# Nanobody substitutions against an archaeal PPC domain-containing protein

The starting design is a 114-residue nanobody set against a PPC domain-containing protein from Archaea.

Target: MTAAELDLGRNFVIRAEHDSDIIQYIIKFAEDNEIEIGTFMAIGALKNAKLGFYNQKEHEYQEMEIASPHEIASCLGNISLKDKKPFVHAHAVLADESGETRAGHLIGGTVFAAEIHLRELKGPKLERKHDDVTDLSLWKME

Starting design: QVQLQESGGGLVQAGGSLRLSCAASGSSSTFEEMGWYRQAPGKQREFVAISYGDYRFYAGSVKGRFTISRDNAKNTVYLQMNSLEPEDTAVYYCNVLYGLVEYWGQGTQVTVSA

Backbone model:
């Protein structure tokens, strides 16, 4: 079985701090509020960002620098545990002033304004472990 | 390919100090998370400290005695270990998390004698 059934926990609406890193902010929020499992979505704008693309042959990330203001057209992510600590995994679609988009694994980004809806989930711990096939830290589903 | 090299381990008397360092090579990128884990003989590897941007996390057993810092320009993370106790004896491993990929160093031995 590759799925786990969980219950609903708390819901949060969050306005991320201006000039914070959006990923670091969510990790800190999860730690401060003892959130071990969750999903979130974010919209807003970043002053800059870094996106990643996982090379499936070489098993390594290629990085894309976003050095200018971009709209967060979408940002979807989850929270789980890695070595008993909150781990945030997010992807984003970012749009520049012309509407041209870049997308990928959201490594980080400096918040101009970001509004986040976070849904806590409750149940058995959801741990990330190394996966031999992909070399990624994925949910251990046993 | 990212490679991690630890240094600074050794033998020290209880109450003493050591500073570990770990340099990451094979990438010019700043990593999301750099940190330290340790494994004593016959024990499971355990979390010690991590640095994630401006945020620092510590295991309860080392809080107040150990300080993690990093130099992003050098892709290097440090662990200042003060007030060392025999229970801190372990192989200390550098860990880097980049996206969903985890990298580990070879480890450096820290031995704290009574």
């Amino acid at each position: 079985m590759t799925a786990a059934e969980l219950d609903l926990g708390r819901n949060f609406v969050i306005r991320a701090e201006h000039d914070s890193d959006i990923i670091q902010y969510i990790i800190k929020f999860a730690e401060d509020n003892e959130i071990e499992i969750g999903t979130f979505m974010a919209i807003g704008a970043l002053k800059n960002a870094k996106l990643g693309f996982y090379n499936q042959k070489e098993h390594e990330y290629q990085e894309m620098e976003i050095a200018s203001p971009h709209e967060i057209a979408s940002c979807l992510g989850n929270i789980s545990l890695k070595d008993k600590k909150p781990f945030v995994h997010a992807h984003a679609v970012l749009a520049d002033e012309s509407g041209e988009t870049r997308a990928g694994h959201l490594i980080g980004g400096t918040v101009f304004a970001a509004e986040i809806h976070l849904r806590e989930l409750k149940g058995p711990k959801l741990e990330r472990k190394h996966d031999d096939v992909t070399d990624l830290s994925l949910w251990k589903m046993e | 390919q990212v490679q991690l090299q630890e240094s600074g381990g050794g033998l020290v008397q209880a109450g003493g100090s050591l500073r570990l360092s770990c340099a990451a090579s094979g990438s010019s990128s700043t990593f999301e998370e750099m940190g330290w884990y340790r494994q004593a003989p016959g024990k499971q590897r355990e979390f010690v400290a991590i640095s994630y941007g401006d945020y620092r996390f510590y295991a309860g057993s080392v809080k107040g005695r150990f300080t993690i810092s990093r130099d992003n320009a050098k892709n290097t993370v440090y662990l200042q270990m003060n007030s060392l106790e025999p229970e801190d004896t372990a192989v200390y491993y550098c860990n880097v998390l980049y996206g969903l990929v985890e990298y580990w160093g070879q480890g450096t031995q820290v031995t704290v004698s009574a």

Numbering runs sequentially along each chain, not by an antibody scheme. All structures and outcomes here are computed, with no measured affinities behind them.

The binder's CDR2 lies against a target helix carrying Gln24, Ile27, Lys28 and Glu31. CDR3 covers target strands around Tyr61, Phe87 and Leu136, while the framework meets target Asp83 and Lys85. Each variant is built on the working design, the best so far.

## Y52R

Q: Does Y52R, in CDR2, weaken or strengthen the association with the target?

A: Neither, as predicted. Tyr52 rests on target Ile23, Gln24 and Ile27. Arginine keeps Ile27, forms a salt bridge with target Glu31 and hydrogen-bonds to the target's Pro86 backbone. The polar gains may just offset the lost packing. Tyrosine stays.

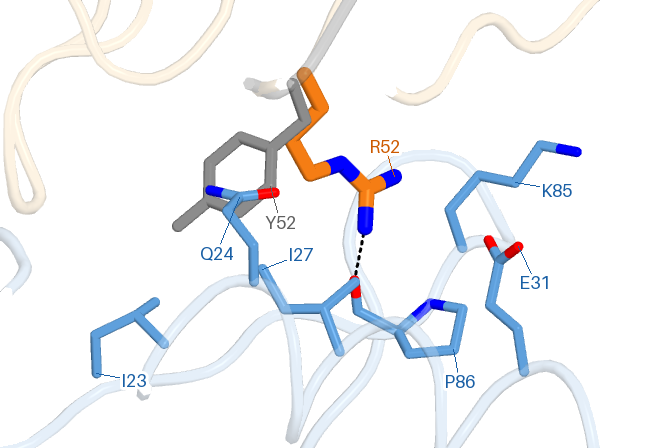
Y52R near target Ile27, Glu31 and Pro86, with the old side chain gray, the new one orange and target residues blue. In every panel, a dashed line is a polar contact in that particular model; the text counts only contacts that most of the models share.

## T30I/Y52R/Y98F

Q: How does T30I/Y52R/Y98F compare with the working design?

A: It probably matches it. In CDR1, position 30 only grazes the target with either residue. Arg52 again reaches target Ile27 and Pro86, without the salt bridge. In CDR3, Phe98 still packs against target Tyr61 and Ile107 but lacks the hydroxyl that bonded to target Glu63. Individual effects cannot be separated, and none of the substitutions is kept.

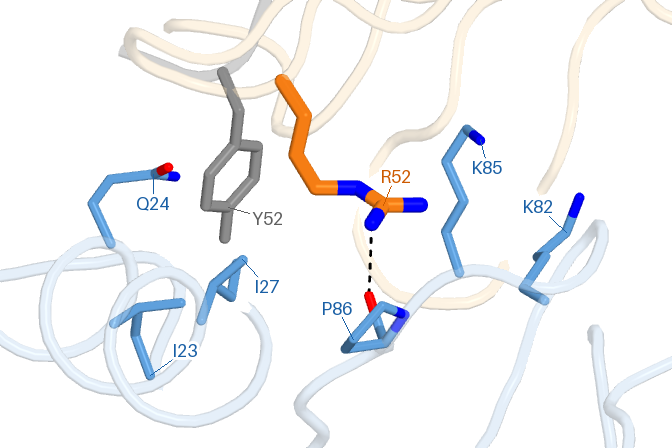
Y52R in this combination, near target Gln24, Ile27 and Pro86.

## L100D

Q: Is L100D, in CDR3, predicted to strengthen or weaken binding?

A: Predicted to weaken it. Leu100 nestles against target Phe87, His89 and Leu136, and its backbone bonds to target Tyr61 and Ser137. The aspartate variant cannot be placed reliably, so its contacts are unknown. Burying a short, charged group here is plausibly costly. Leucine stays.

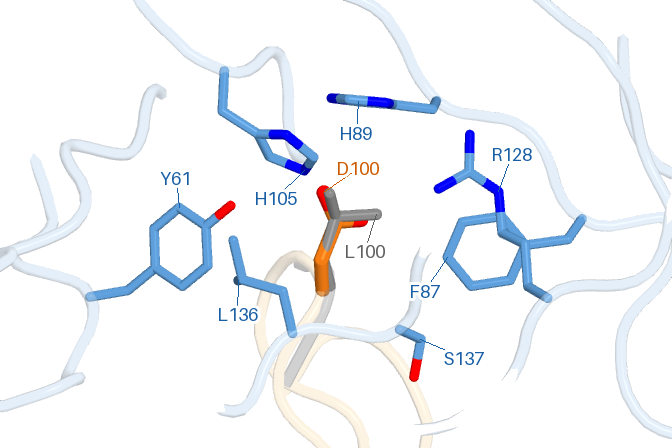
L100D with target Phe87, His89 and Leu136.

## Y55I

Q: Give me a call on Y55I: keep, cut, or indifferent?

A: Keep; predicted binding improves. In CDR2, Tyr55 leans only on target Lys28, whereas isoleucine also touches target Gln24 and Ile27. A compact, branched hydrophobic group seems to fit this helix face better than the ring. Ile55 joins the working design.

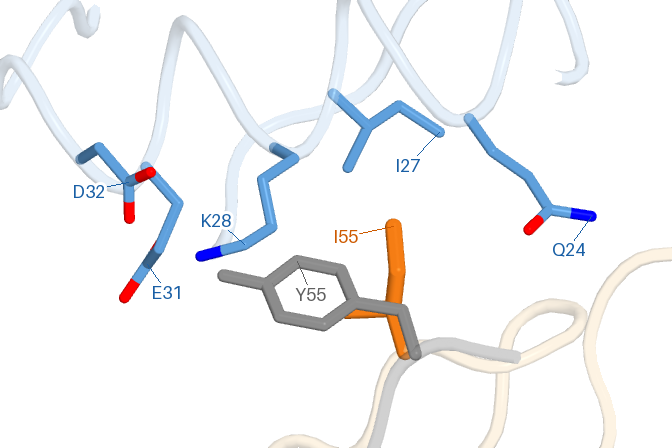
Y55I beside target Gln24, Ile27 and Lys28.

## S29L/Y52R/V101R

Q: Does S29L/Y52R/V101R weaken or strengthen the association?

A: It strengthens it in the model. CDR1 position 29 barely reaches the target before or after. Arg52 now pairs with target Asp21 and bonds to the target's Ile107 backbone. In CDR3, Arg101 keeps valine's packing on target Tyr54 and Tyr61, and adds contact with Asp135, a bond to the His59 backbone and a salt bridge with Glu60. That reach may help, but the credit belongs to the set, which is carried forward whole.

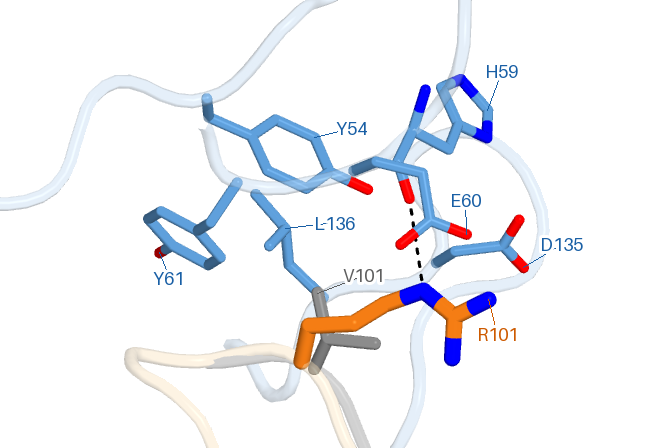
V101R among target Tyr54, His59, Glu60, Tyr61 and Asp135.

## L100Q

Q: Evaluate L100Q against the working design.

A: It probably underperforms. Glutamine preserves the backbone bonds and most of leucine's packing, losing target His105. It adds hydrogen bonds to target His89 and the Ser137 backbone, but these apparently do not repay the cost of taking a polar group out of water. Leucine stays.

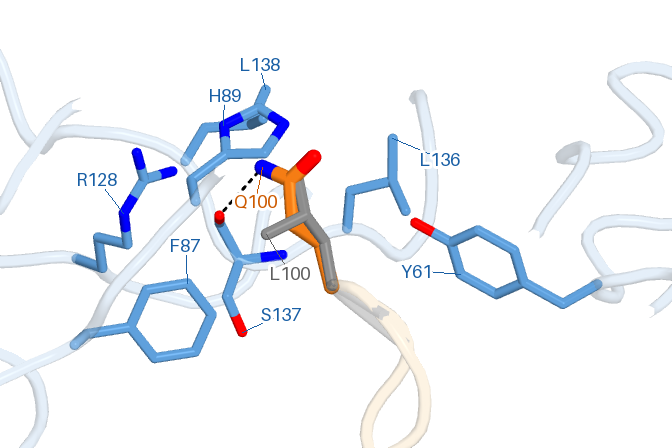
L100Q with target Phe87, His89, Leu136 and Ser137.

## L97G

Q: Is L97G, in CDR3, predicted to strengthen or weaken binding?

A: Predicted to strengthen it. Leu97 lies against target Lys82 and Phe87, while glycine makes no lasting contact. Elsewhere, binder Glu33 gains a salt bridge with that lysine, and binder Leu29 and Arg52 settle onto target Glu63 and Ile27, respectively. Some contacts from the binder's N-terminus and CDR1 disappear. Removing the side chain may give the loops room to reseat. Gly97 is carried forward.

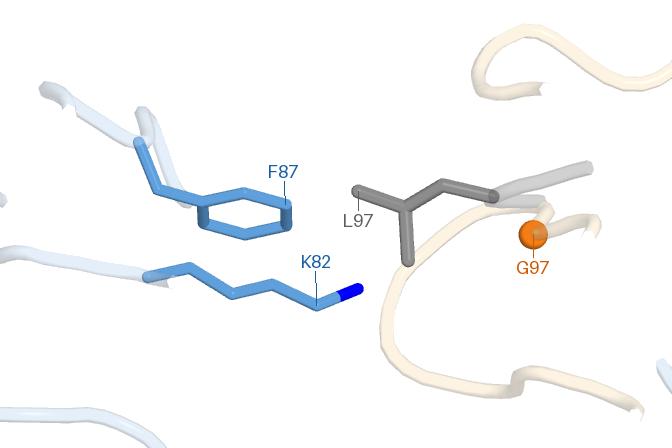
L97G beside target Lys82 and Phe87.

## L100R

Q: What is the call on L100R: keep, cut, or indifferent?

A: Cut; predicted binding worsens. Arginine retains the backbone bonds but loses target His105 and brings its positive charge close to target Arg128. Repulsion may contribute, though the aspartate and glutamine results suggest a broader preference for a nonpolar side chain.

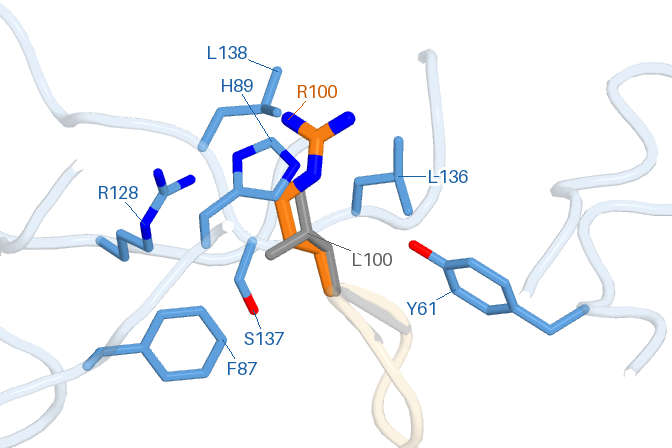
L100R with target Phe87, Arg128 and Leu136.

## R101I

Q: Does R101I weaken or strengthen the association?

A: It is predicted to weaken it. Isoleucine still packs against target Tyr54 and Tyr61 and picks up Leu136, but gives up Asp135 and the bond to the His59 backbone. Binder Tyr103 also loses hold of target Glu60. Hydrophobic packing alone seems insufficient beside these acidic residues, so arginine stays.

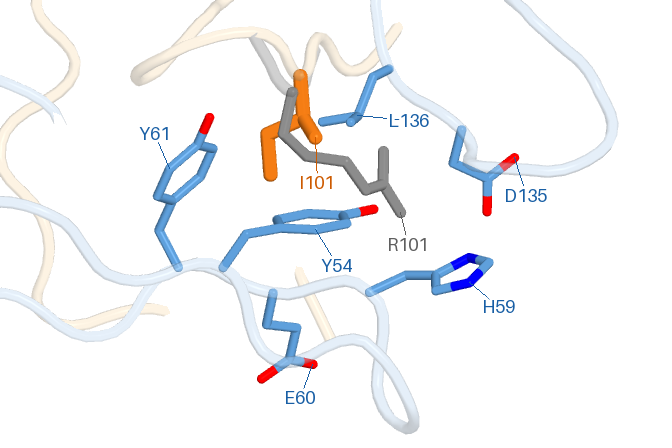
R101I among target Tyr54, His59, Tyr61 and Asp135.

## E32P

Q: How does E32P, in CDR1, compare with the working design?

A: It probably outperforms it. Glutamate and proline both merely brush target Ile107, so direct contacts do not explain the gain. Proline may stiffen the loop, and binder Arg52 acquires a bond to the target's Lys82 backbone. Pro32 enters the working design.

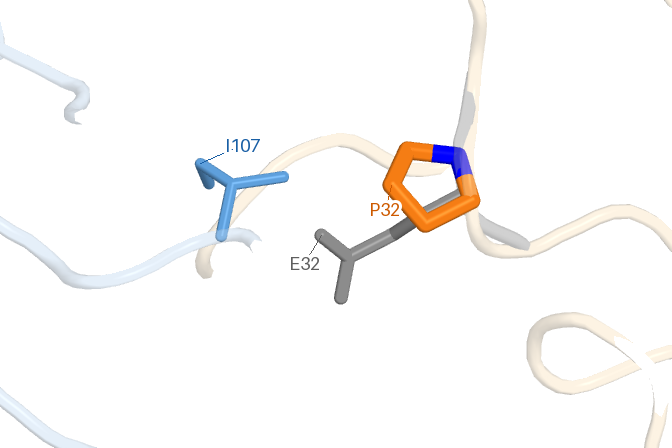
E32P near target Ile107.

## E102D

Q: Is E102D, in CDR3, predicted to strengthen or weaken binding?

A: Neither; predicted binding stays about the same. The shorter acid preserves the salt bridge with target Lys82, whose flexible side chain can presumably accommodate either length. Glutamate stays.

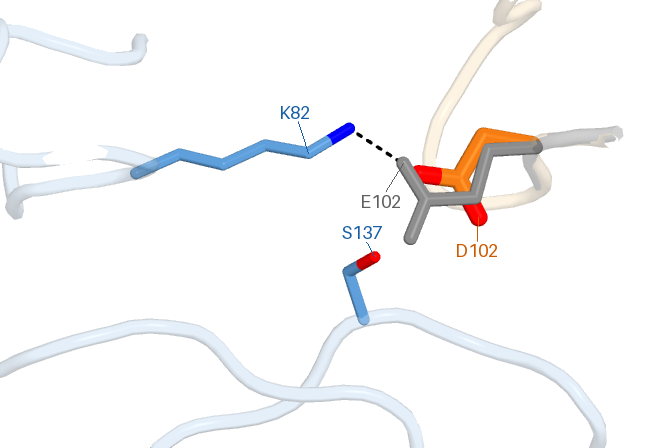
E102D near target Lys82 and Ser137.

## E102Y

Q: Give me a call on E102Y: keep, cut, or indifferent?

A: Indifferent; predicted binding is flat. Tyrosine trades the salt bridge for packing against target Lys82 and Ser137, and binder Arg52 ends up near that like-charged lysine. The ion pair appears replaceable, but glutamate remains.

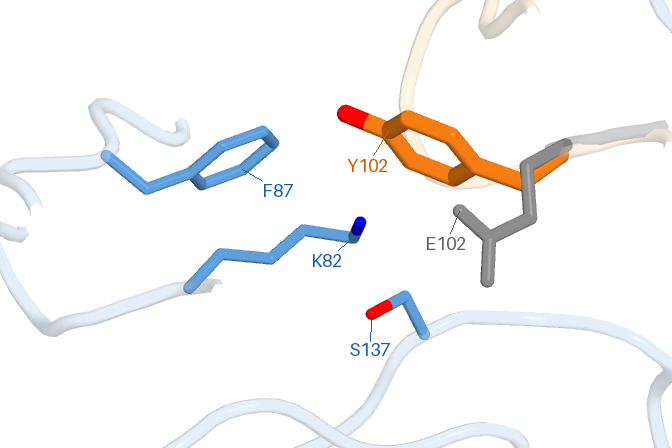
E102Y with target Lys82, Phe87 and Ser137.

## G99A

Q: Does G99A, in CDR3, weaken or strengthen the association?

A: It does neither in the model. Gly99 skims target Tyr61, Phe87, His105 and Ile107, and alanine's methyl group makes firmer contact with Tyr61 and His105. There seems to be room for it but little reward, so glycine stays.

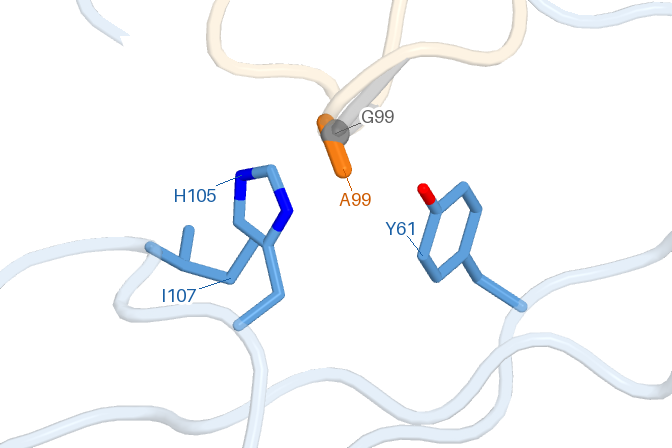
G99A among target Tyr61, His105 and Ile107.

## R101K

Q: Evaluate R101K against the working design.

A: It probably matches it. Lysine loses target Tyr54 but keeps Tyr61 and the bond to the His59 backbone, and forms a salt bridge with Asp135. Taken with the isoleucine result, this suggests that a long, positive hydrogen-bond donor matters more than arginine specifically. Arg101 remains.

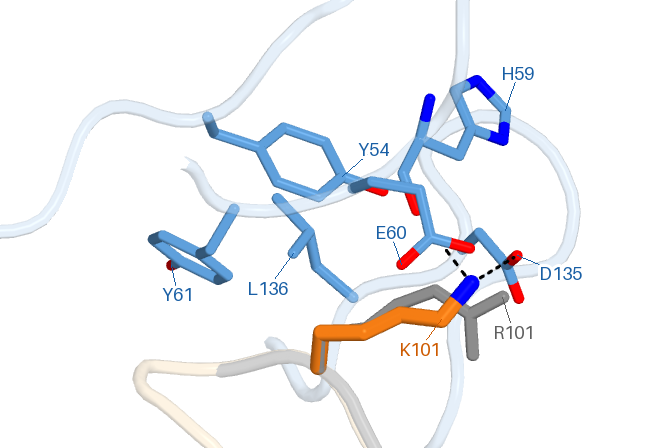
R101K among target Tyr54, His59, Tyr61 and Asp135.

## R52W

Q: Is R52W predicted to strengthen or weaken binding?

A: Neither; predicted binding barely moves. Arg52 now lies on target Ile27 and Phe87 and bonds to the target backbone at Lys82, Lys85 and Pro86. Tryptophan forfeits those bonds but keeps the packing and adds target Ile23. As with tyrosine, aromatic surface seems a fair exchange for polar contacts. Arginine stays.

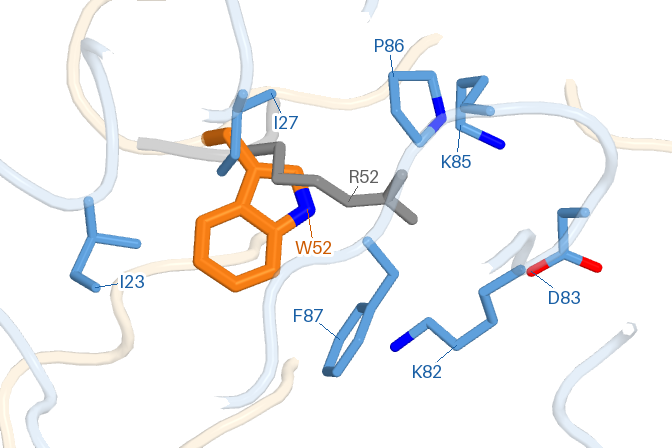
R52W among target Ile23, Ile27, Pro86 and Phe87.

## D54E

Q: What is the call on D54E: keep, cut, or indifferent?

A: Indifferent; predicted binding is unchanged. This CDR2 residue bonds to target Gln24 through its own backbone, which likely explains why a longer side chain makes no difference. Aspartate stays.

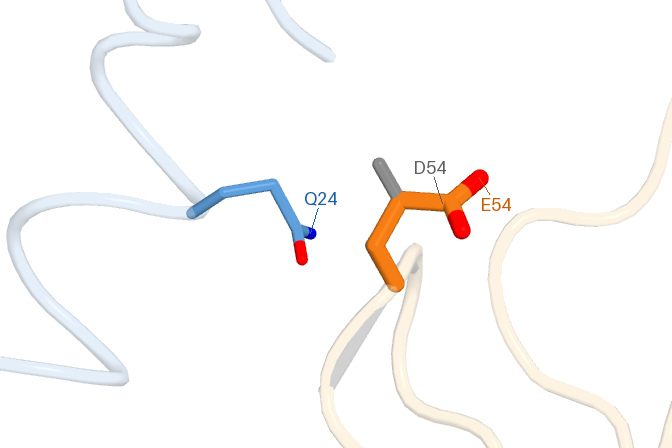
D54E beside target Gln24.

## F57K

Q: Does F57K, in CDR2, weaken or strengthen the association?

A: It weakens it, as modelled. Phe57 rests across target Glu31, Lys85 and Pro86. Lysine replaces all that with a salt bridge to Glu31. Binder Arg52 also turns toward Glu31, losing its bonds to the target backbone at Lys82 and Lys85. The new ion pairs apparently cannot make up for the ring, so phenylalanine stays.

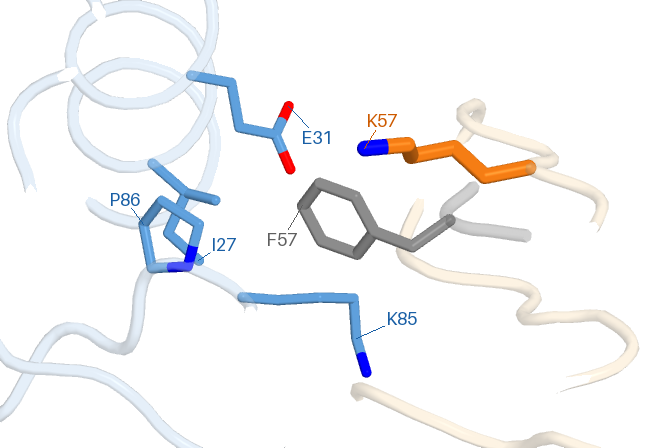
F57K with target Glu31, Lys85 and Pro86.

## The final design

The best design carries S29L/E32P/Y52R/Y55I/L97G/V101R. It is predicted to bind far better than the starting design, with a confidently modelled interface.

Final design: QVQLQESGGGLVQAGGSLRLSCAASGSSLTFPEMGWYRQAPGKQREFVAISRGDIRFYAGSVKGRFTISRDNAKNTVYLQMNSLEPEDTAVYYCNVGYGLREYWGQGTQVTVSA

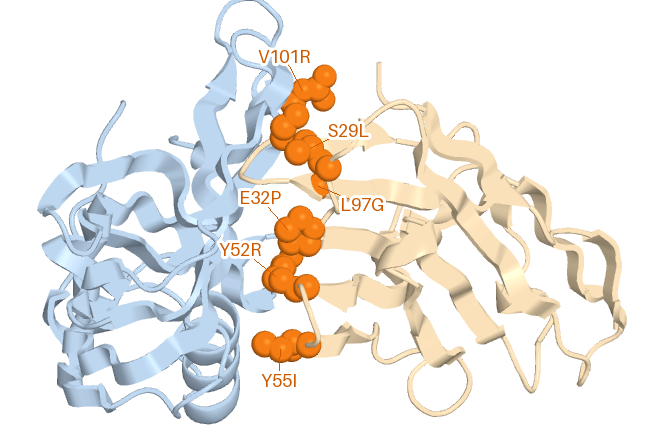
The final complex, with the target pale blue, the binder pale orange and side chains that differ from the start as orange spheres.

## What this target wants from a binder

Against the target's strands, the predictions favor a nonpolar residue at binder position 100. Leucine fits against target Phe87, His89, His105 and Leu136 while its backbone pairs with Ser137. Next door, position 101 favors arginine or lysine, long enough to cross target Tyr61 and reach the His59 backbone and Asp135.

Along the target's helix, the predictions favor branched, hydrophobic Ile55 and aromatic Phe57 on the binder. Binder position 52 accepts arginine or a large aromatic, and the tested changes at 54, 99 and 102 make little difference. Gly97 and Pro32 are favored despite making little contact, perhaps through their effects on loop shape.

The predictions argue against polar or charged side chains at binder position 100, a purely hydrophobic one at 101, and trading the ring at 57 for a salt bridge.